# Minibinder variants against ketosteroid isomerase

The target is ketosteroid isomerase from Mesorhizobium sp.

Target sequence: MSDTPNVEAAKGFFEAQRGDGLDAAINGYVHPDFRFVVSCVCNDELRALIPWAGYEHRGCEGYRRLITLLFSEYQSLACETTRFTDAGNQVFVEGHFRLRHRETAKIAESDFLVRLEMRNGRIVMGQMYENTAAIAEARRAD

Starting binder sequence: SDMTPEEIIDRLFELTYELLVAIRAGDPAARAIYEEIQRYLDDPEIAELYREQFGPIALRYINRAMAQ

The predicted pose of the binder on its target:
């Protein structure tokens, strides 16, 4: 089946991040009112365990800070998007990642789901659901 | 010409991301990016804000990576 416009935009966003990096993804596919959440909001306990999770990252600058914090701690060994599902004004993205923590050398591995909200063909909100226990444990020194 | 501390921190997030990409790619531009970051960090106020925003792990990693 051919991709819908919203799925094409979502695929473009992830492809740009893998290729030319963050600025290309933001400028090409993201709405100015963009917000991003890892797991949930208003969760200070989670935020204490994972500095980029448990709250909303606001704007394109907030997303840039999230991505920089993540990859300052984790080396990406693999990141795949395996399925894109069009749900009207939303796109659901399934995938898998494998990350190595730069200090502990522990591996964090997870399936994930990203819920994207779309507006006028651009991504206006994203929420990433992942195995936060794996991320938090890999950050712990033994 | 005159950047606020917040604007400098935003620039440092951009430079740090660019440095991480350059290190991964083995791109020799990494040295110049790292040196630009260090010039901002020569200001102790900015260095403290950087450590607060990034925590200690990111700075240790980039310093170690660039030390060979």
């Amino acid at each position: 089946m051919s991709d819908t416009p919203n799925v094409e935009a979502a695929k473009g966003f992830f492809e740009a991040q893998r290729g030319d990096g963050l600025d290309a993804a933001i400028n090409g596919y993201v709405h100015p009112d963009f917000r991003f959440v890892v797991s949930c909001v208003c969760n200070d306990e989670l935020r204490a365990l994972i500095p980029w999770a448990g709250y909303e990252h606001r704007g394109c600058e907030g997303y840039r800070r999230l991505i920089t914090l993540l990859f300052s701690e984790y080396q990406s060994l693999a990141c795949e998007t395996t399925r894109f599902t069009d749900a009207g004004n939303q796109v659901f993205v399934e995938g898998h990642f494998r990350l190595r923590h730069r200090e502990t050398a522990k591996i964090a591995e997870s399936d994930f789901l990203v819920r994207l909200e779309m507006r006028n063909g651009r991504i206006v909100m994203g929420q990433m659901y992942e195995n936060t226990a794996a991320i938090a444990e890999a950050r712990r020194a033994d | 010409s005159d950047m606020t501390p917040e604007e400098i921190i935003d620039r440092l997030f951009e430079l740090t991301y660019e440095l991480l990409v350059a290190i991964r790619a083995g791109d020799p531009a990494a040295r110049a990016i790292y040196e630009e970051i260090q010039r901002y960090l020569d200001d102790p106020e900015i260095a403290e804000l950087y450590r607060e925003q990034f925590g200690p792990i990111a700075l240790r990693y980039i310093n170690r990576a660039m030390a060979q």

All structures and effects on binding here are a model's predictions, presumably sensible guesses, and none has been measured.

## 1. Positions 17 and 54

The first variant changes Y to R at position 17 and F to L at position 54. In the starting binder, which is the first baseline, Y17 on helix 1 rests against the target's L22 and I67, and F54 on helix 3 against its T68 and L69.

The result is a large predicted loss, and the model cannot place the binder with confidence. A charged arginine probably suits the hydrophobic L22 and I67 poorly, although the two changes cannot be separated here.

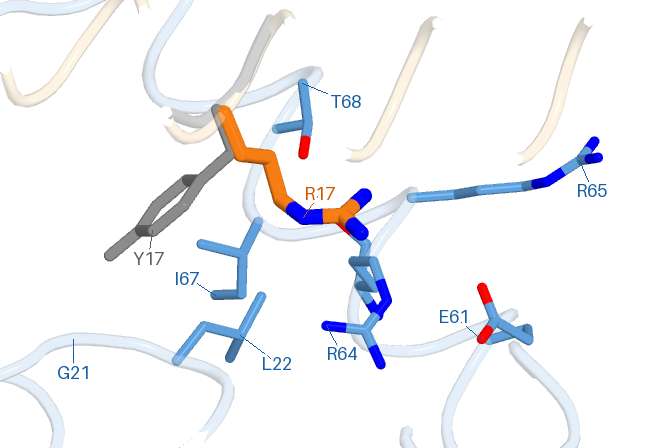
Y to R at position 17, overlaid on the earlier pose near target L22, I67 and T68, with the old side chain gray, the new one orange and target residues blue. Here and below, any dashes link polar atoms that lie close in one sampled model; the description keeps to bonds found in a majority of the models.

## 2. Positions 14 and 61

Here the changes are E to Y at position 14 and Y to R at position 61. Binder E14 lies near the target's like-charged E61. Binder Y61, on helix 4, leans on and hydrogen-bonds to the loop residue R102 of the target.

The pair brings a large predicted loss, with no reliable pose. Putting an arginine beside R102 may cause repulsion, but the bulky tyrosine at position 14 could also contribute.

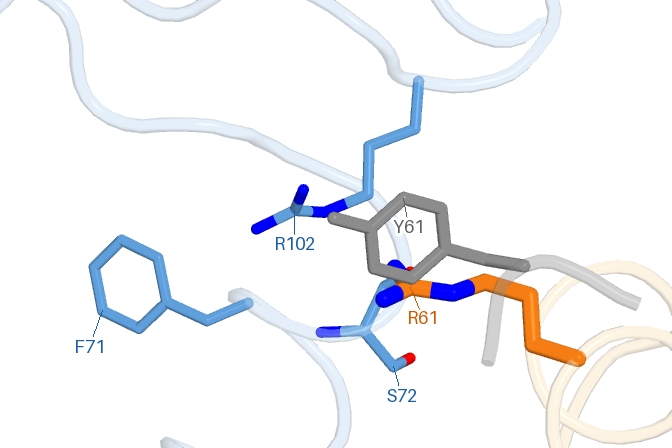
Y to R at position 61, with target F71, S72 and R102.

## 3. Positions 10 and 13

This variant combines D to N at position 10 with F to Y at position 13, both on helix 1. D10 forms a salt bridge with target R65, close to target E61, while F13 lies across target R65, T68 and L69.

A large predicted loss follows, and the binder's placement becomes uncertain. Asparagine lacks the charge for the salt bridge, and tyrosine brings a hydroxyl to a largely nonpolar contact. Either could be responsible.

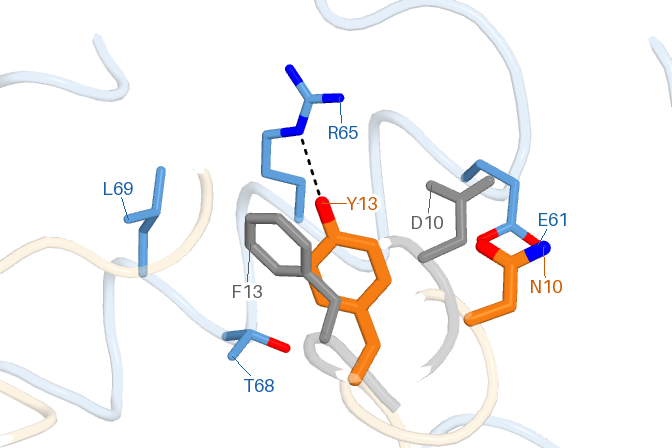
D to N at position 10 and F to Y at position 13, with target E61, R65, T68 and L69.

## 4. Positions 13 and 14

Next come F to L at position 13 and E to A at position 14. These replace the ring that covers target R65, T68 and L69 and the acid near target E61.

The predicted loss is large, and no dependable pose emerges. Any relief of charge repulsion is evidently not enough. Both variants that replace F13 lose heavily, suggesting that its ring matters, though each carries a second change.

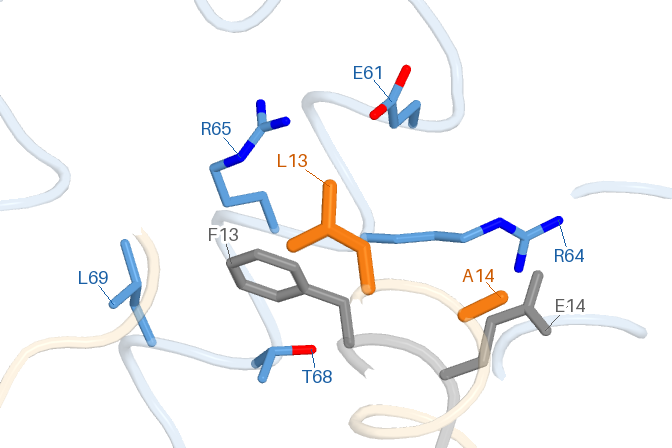
F to L at position 13 and E to A at position 14, with target E61, R65, T68 and L69.

## 5. Positions 9 and 61

I to R at position 9 is paired with Y to R at position 61. I9, on helix 1, only grazes target R65, whereas Y61 has both side-chain contact and a hydrogen bond with target R102.

The model predicts a large loss and finds no convincing arrangement. Each change puts a positive charge near a target arginine, so repulsion is plausible at either site.

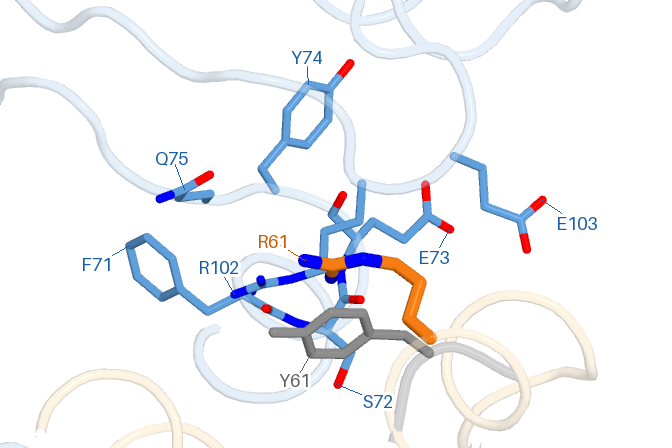
Y to R at position 61, overlaid on the earlier pose near target S72, E73, R102 and E103.

## 6. Position 16

The only change is T to E at position 16, where the helix 1 threonine sits against target T68.

This alone causes a large predicted loss and leaves the pose unresolved. Binder F13 and F54 also meet T68, so a longer, charged side chain probably lacks both room and a charge partner here.

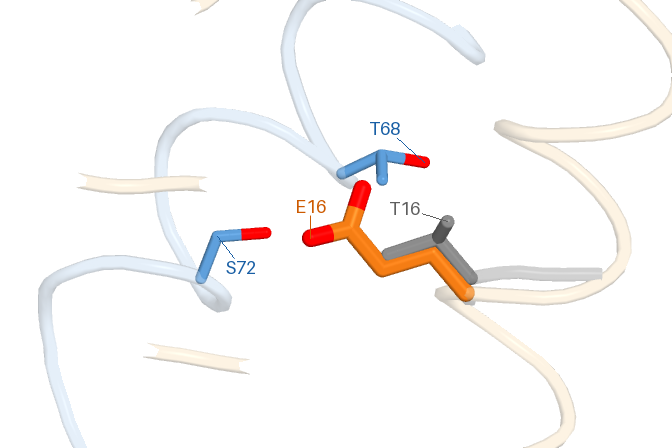
T to E at position 16, overlaid on the earlier pose near target T68 and S72.

## 7. Position 61

This variant makes one change, Y to I at position 61, replacing the tyrosine that touches and hydrogen-bonds to target R102.

It gives a predicted gain and becomes the baseline. I61 has no hydrogen bond to R102 but nestles against target E73, R102 and E103. A compact, branched side chain seems to fit the carbon portions of these charged residues better than a ring does.

Elsewhere, binder E6 gains a salt bridge with target R65, binder D10 meets target E61, and binder V21 meets target D20, while binder I57 loses contact with target H101 and E103. The whole binder may have settled a little differently.

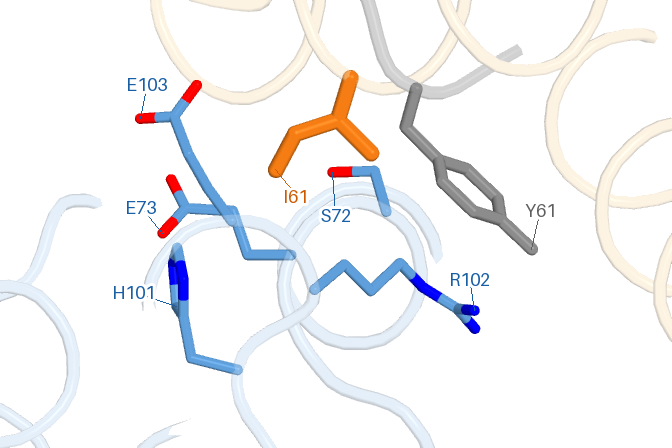
Y to I at position 61, with target E73, R102 and E103.

## 8. Positions 24 and 53

The changes are R to K at position 24 and Q to N at position 53. R24, on helix 1, has marginal contact with target D20, and Q53, on helix 3, hydrogen-bonds to target R65.

Together they produce a predicted loss. K24 finds no lasting partner, and N53 merely brushes target L69, probably being too short to reach R65. The binder's E6 salt bridge with R65 also disappears, as do the contacts of V21 with target D20 and F54 with target S72. Neither change can be singled out.

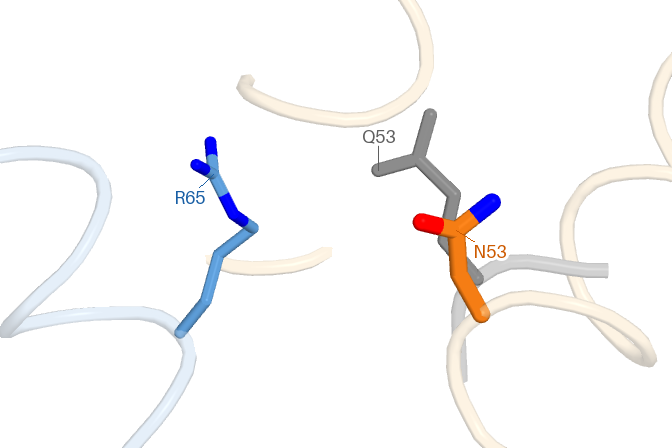
Q to N at position 53, with target R65.

## 9. Position 57

I to M at position 57 alters a helix 4 residue that rests on target E73.

Predicted binding is essentially unchanged, so the baseline keeps I57. Methionine makes the same contact with E73, suggesting that a flexible nonpolar chain is acceptable here and that extra length adds little.

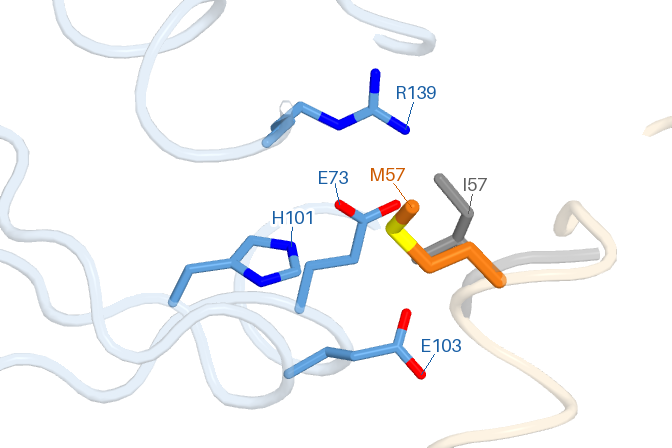
I to M at position 57, with target E73, H101, E103 and R139.

## 10. Positions 24 and 61

This variant has R to N at position 24 and I to R at position 61. R24 just reaches target D20, and I61 sits among target E73, R102 and E103.

The outcome is a large predicted loss, without a trustworthy pose. Every variant with binder R61 has lost heavily, each with a different accompanying change. That points toward arginine being unsuitable beside target R102, although it is never tested alone.

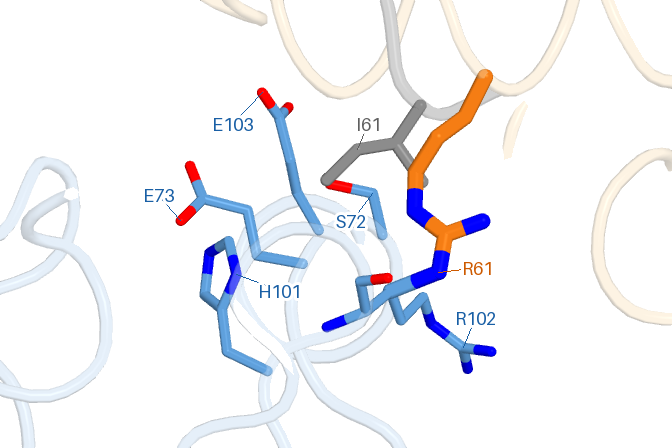
I to R at position 61, with target E73, R102 and E103.

## 11. Position 58

The single change is A to V at position 58. This helix 4 alanine lightly touches target S72 and E73.

Modest as the change is, the predicted loss is large and the binder has no clear placement. Valine may crowd the target helix or the binder's own neighboring residues, and it favors helices less than alanine does. Light contact need not mean spare room.

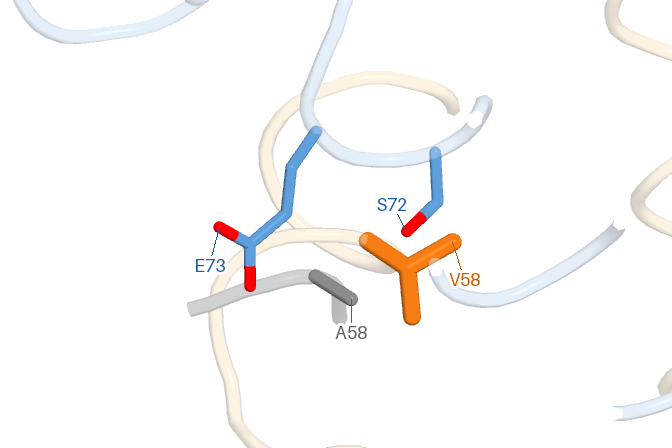
A to V at position 58, with target S72 and E73.

## 12. Position 57

I to H at position 57 puts an imidazole ring where isoleucine meets target E73.

A large loss is predicted, and the model no longer settles on a pose. Since isoleucine and methionine are both tolerated, the likely difficulty is histidine's polarity or its rigid, flat shape.

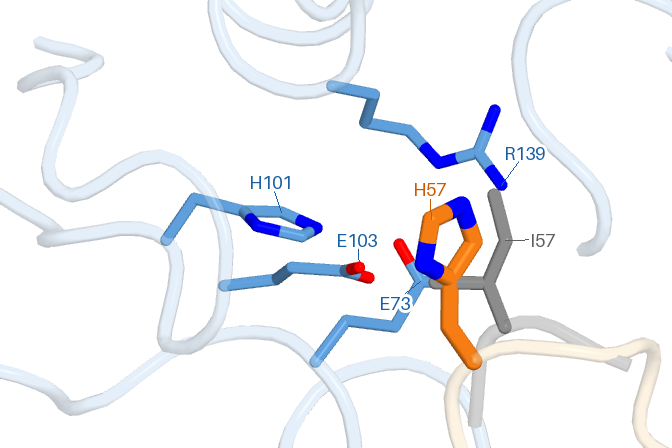
I to H at position 57, with target E73, H101, E103 and R139.

## 13. Positions 53 and 57

Q to E at position 53 comes with I to V at position 57. Q53 hydrogen-bonds to target R65, and I57 lies against target E73.

The combination yields a predicted gain, and both changes enter the baseline. E53 forms a salt bridge with R65, while V57 keeps the E73 contact. Glutamate has glutamine's reach and adds a complementary charge, which is an appealing explanation, but the smaller valine may share the credit.

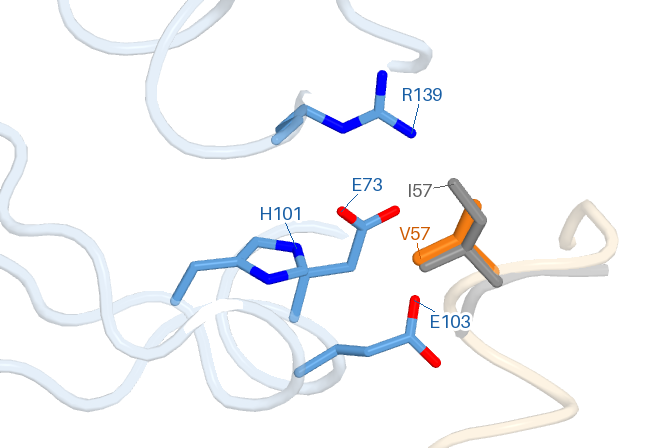
I to V at position 57, with target E73, H101, E103 and R139.

## 14. Position 61

Here the change is I to F at position 61, where isoleucine contacts target E73, R102 and E103.

The variant shows a large predicted loss. F61 retains only the R102 contact, although binder V57 now reaches target E103. Phenylalanine seems to offer neither isoleucine's close fit nor the original tyrosine's hydrogen bond, so hydrophobicity alone is probably insufficient.

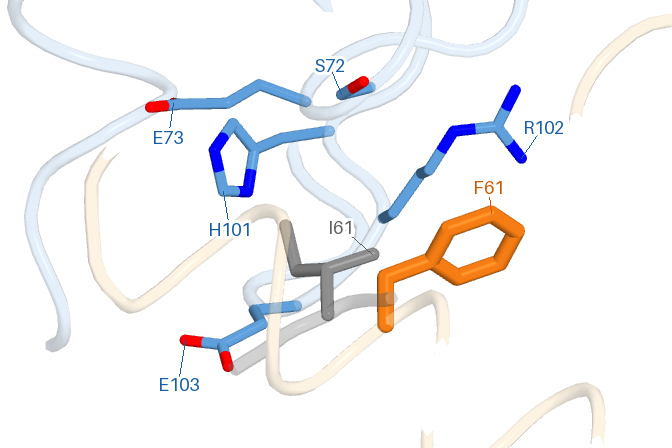
I to F at position 61, with target E73, R102 and E103.

## 15. Position 24

R to D at position 24 reverses a charge. In the current baseline, R24 forms a salt bridge with target D20.

The reversal is a predicted gain and is carried forward. D24 switches partners, forming a salt bridge with target R102. This pairing may be the better one because it secures helix 1 to the same loop that binder I61 already touches.

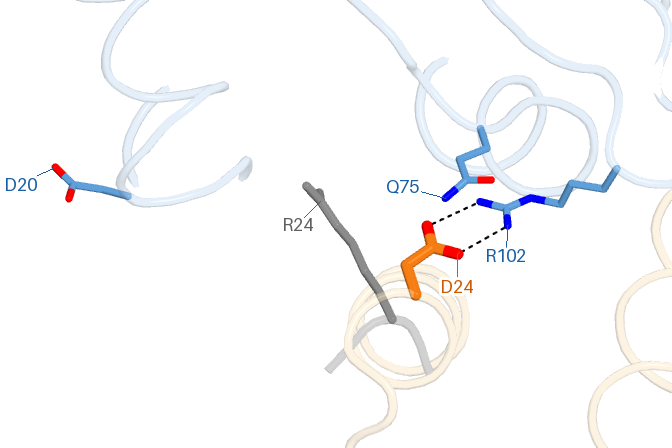
R to D at position 24, with target D20, Q75 and R102.

## 16. Positions 24 and 54

This variant joins D to T at position 24 with F to Y at position 54. D24 pairs with target R102, and F54 covers target T68 and L69.

The net effect is a predicted loss. T24 makes no consistent target contact. Y54 touches L69 and S72 and hydrogen-bonds to S72, but leaves T68. The new bond apparently does not make up for the missing salt bridge, the altered packing or both.

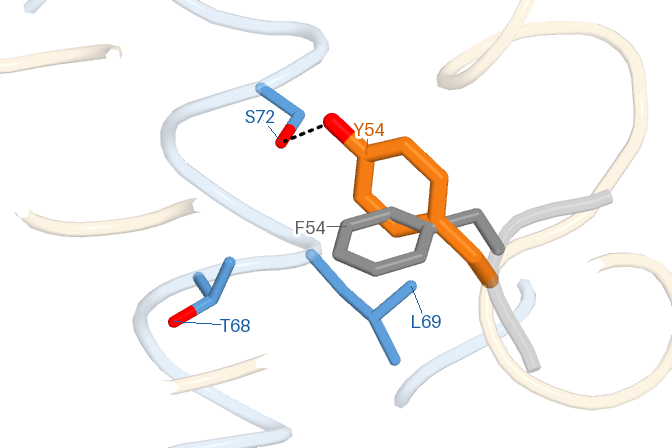
F to Y at position 54, with target T68, L69 and S72.

## 17. Positions 9 and 54

I to M at position 9 accompanies F to L at position 54. I9 skims target R65, and F54 rests on target T68 and L69.

The prediction shows no clear gain or loss, and the baseline stays. M9 has no persistent target contact, and L54 only brushes L69 and S72. The contacts do not explain why this thinner packing is tolerated. The result does suggest that R17 was the main problem in variant 1, although the baseline differs.

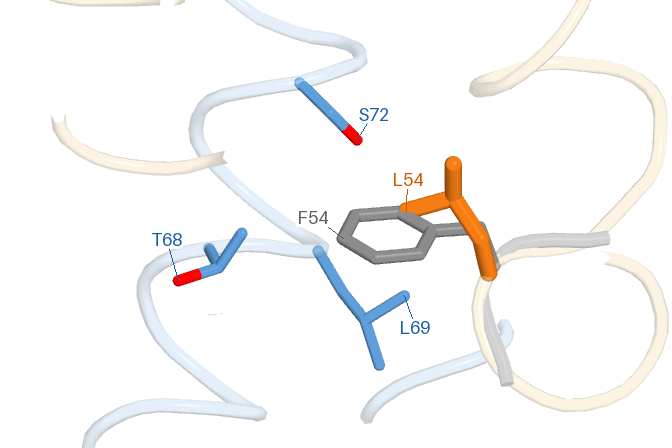
F to L at position 54, with target T68, L69 and S72.

## What the predictions favor

The best design is variant 15, with this sequence: SDMTPEEIIDRLFELTYELLVAIDAGDPAARAIYEEIQRYLDDPEIAELYREEFGPVALRIINRAMAQ

It carries R to D at position 24, Q to E at position 53, I to V at position 57 and Y to I at position 61. Together these give a large predicted gain over the start and a confidently modelled interface.

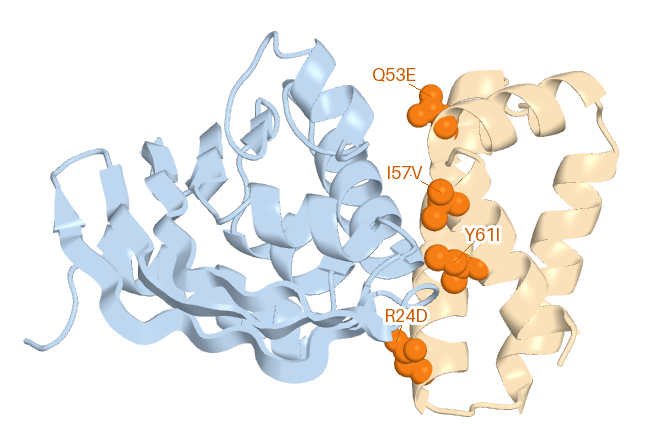
The final complex, with the target pale blue, the binder pale orange and side chains that differ from the start as orange spheres.

The predictions favor a mostly nonpolar face against the target helix that runs through I67 to S72. Binder F13, T16, Y17, L20 and F54 supply it, with Y17 also reaching target L22. Retaining F13, T16 and Y17 looks safest, though only T16 is changed alone. Position 54 can accept leucine in at least one setting.

Around that face, the model favors complementary charges. Binder D10 and E53 pair with target R65, binder D24 with target R102, and binder R60 and R64 with target E103. Beside target E73, compact aliphatic residues do best, with valine at position 57, alanine at 58 and isoleucine at 61.

The clearest changes to avoid are glutamate at binder position 16, histidine at 57, valine at 58 and phenylalanine at 61, each a large predicted loss by itself. Arginine at 17 or 61 also looks unfavorable, on the weaker evidence of paired changes.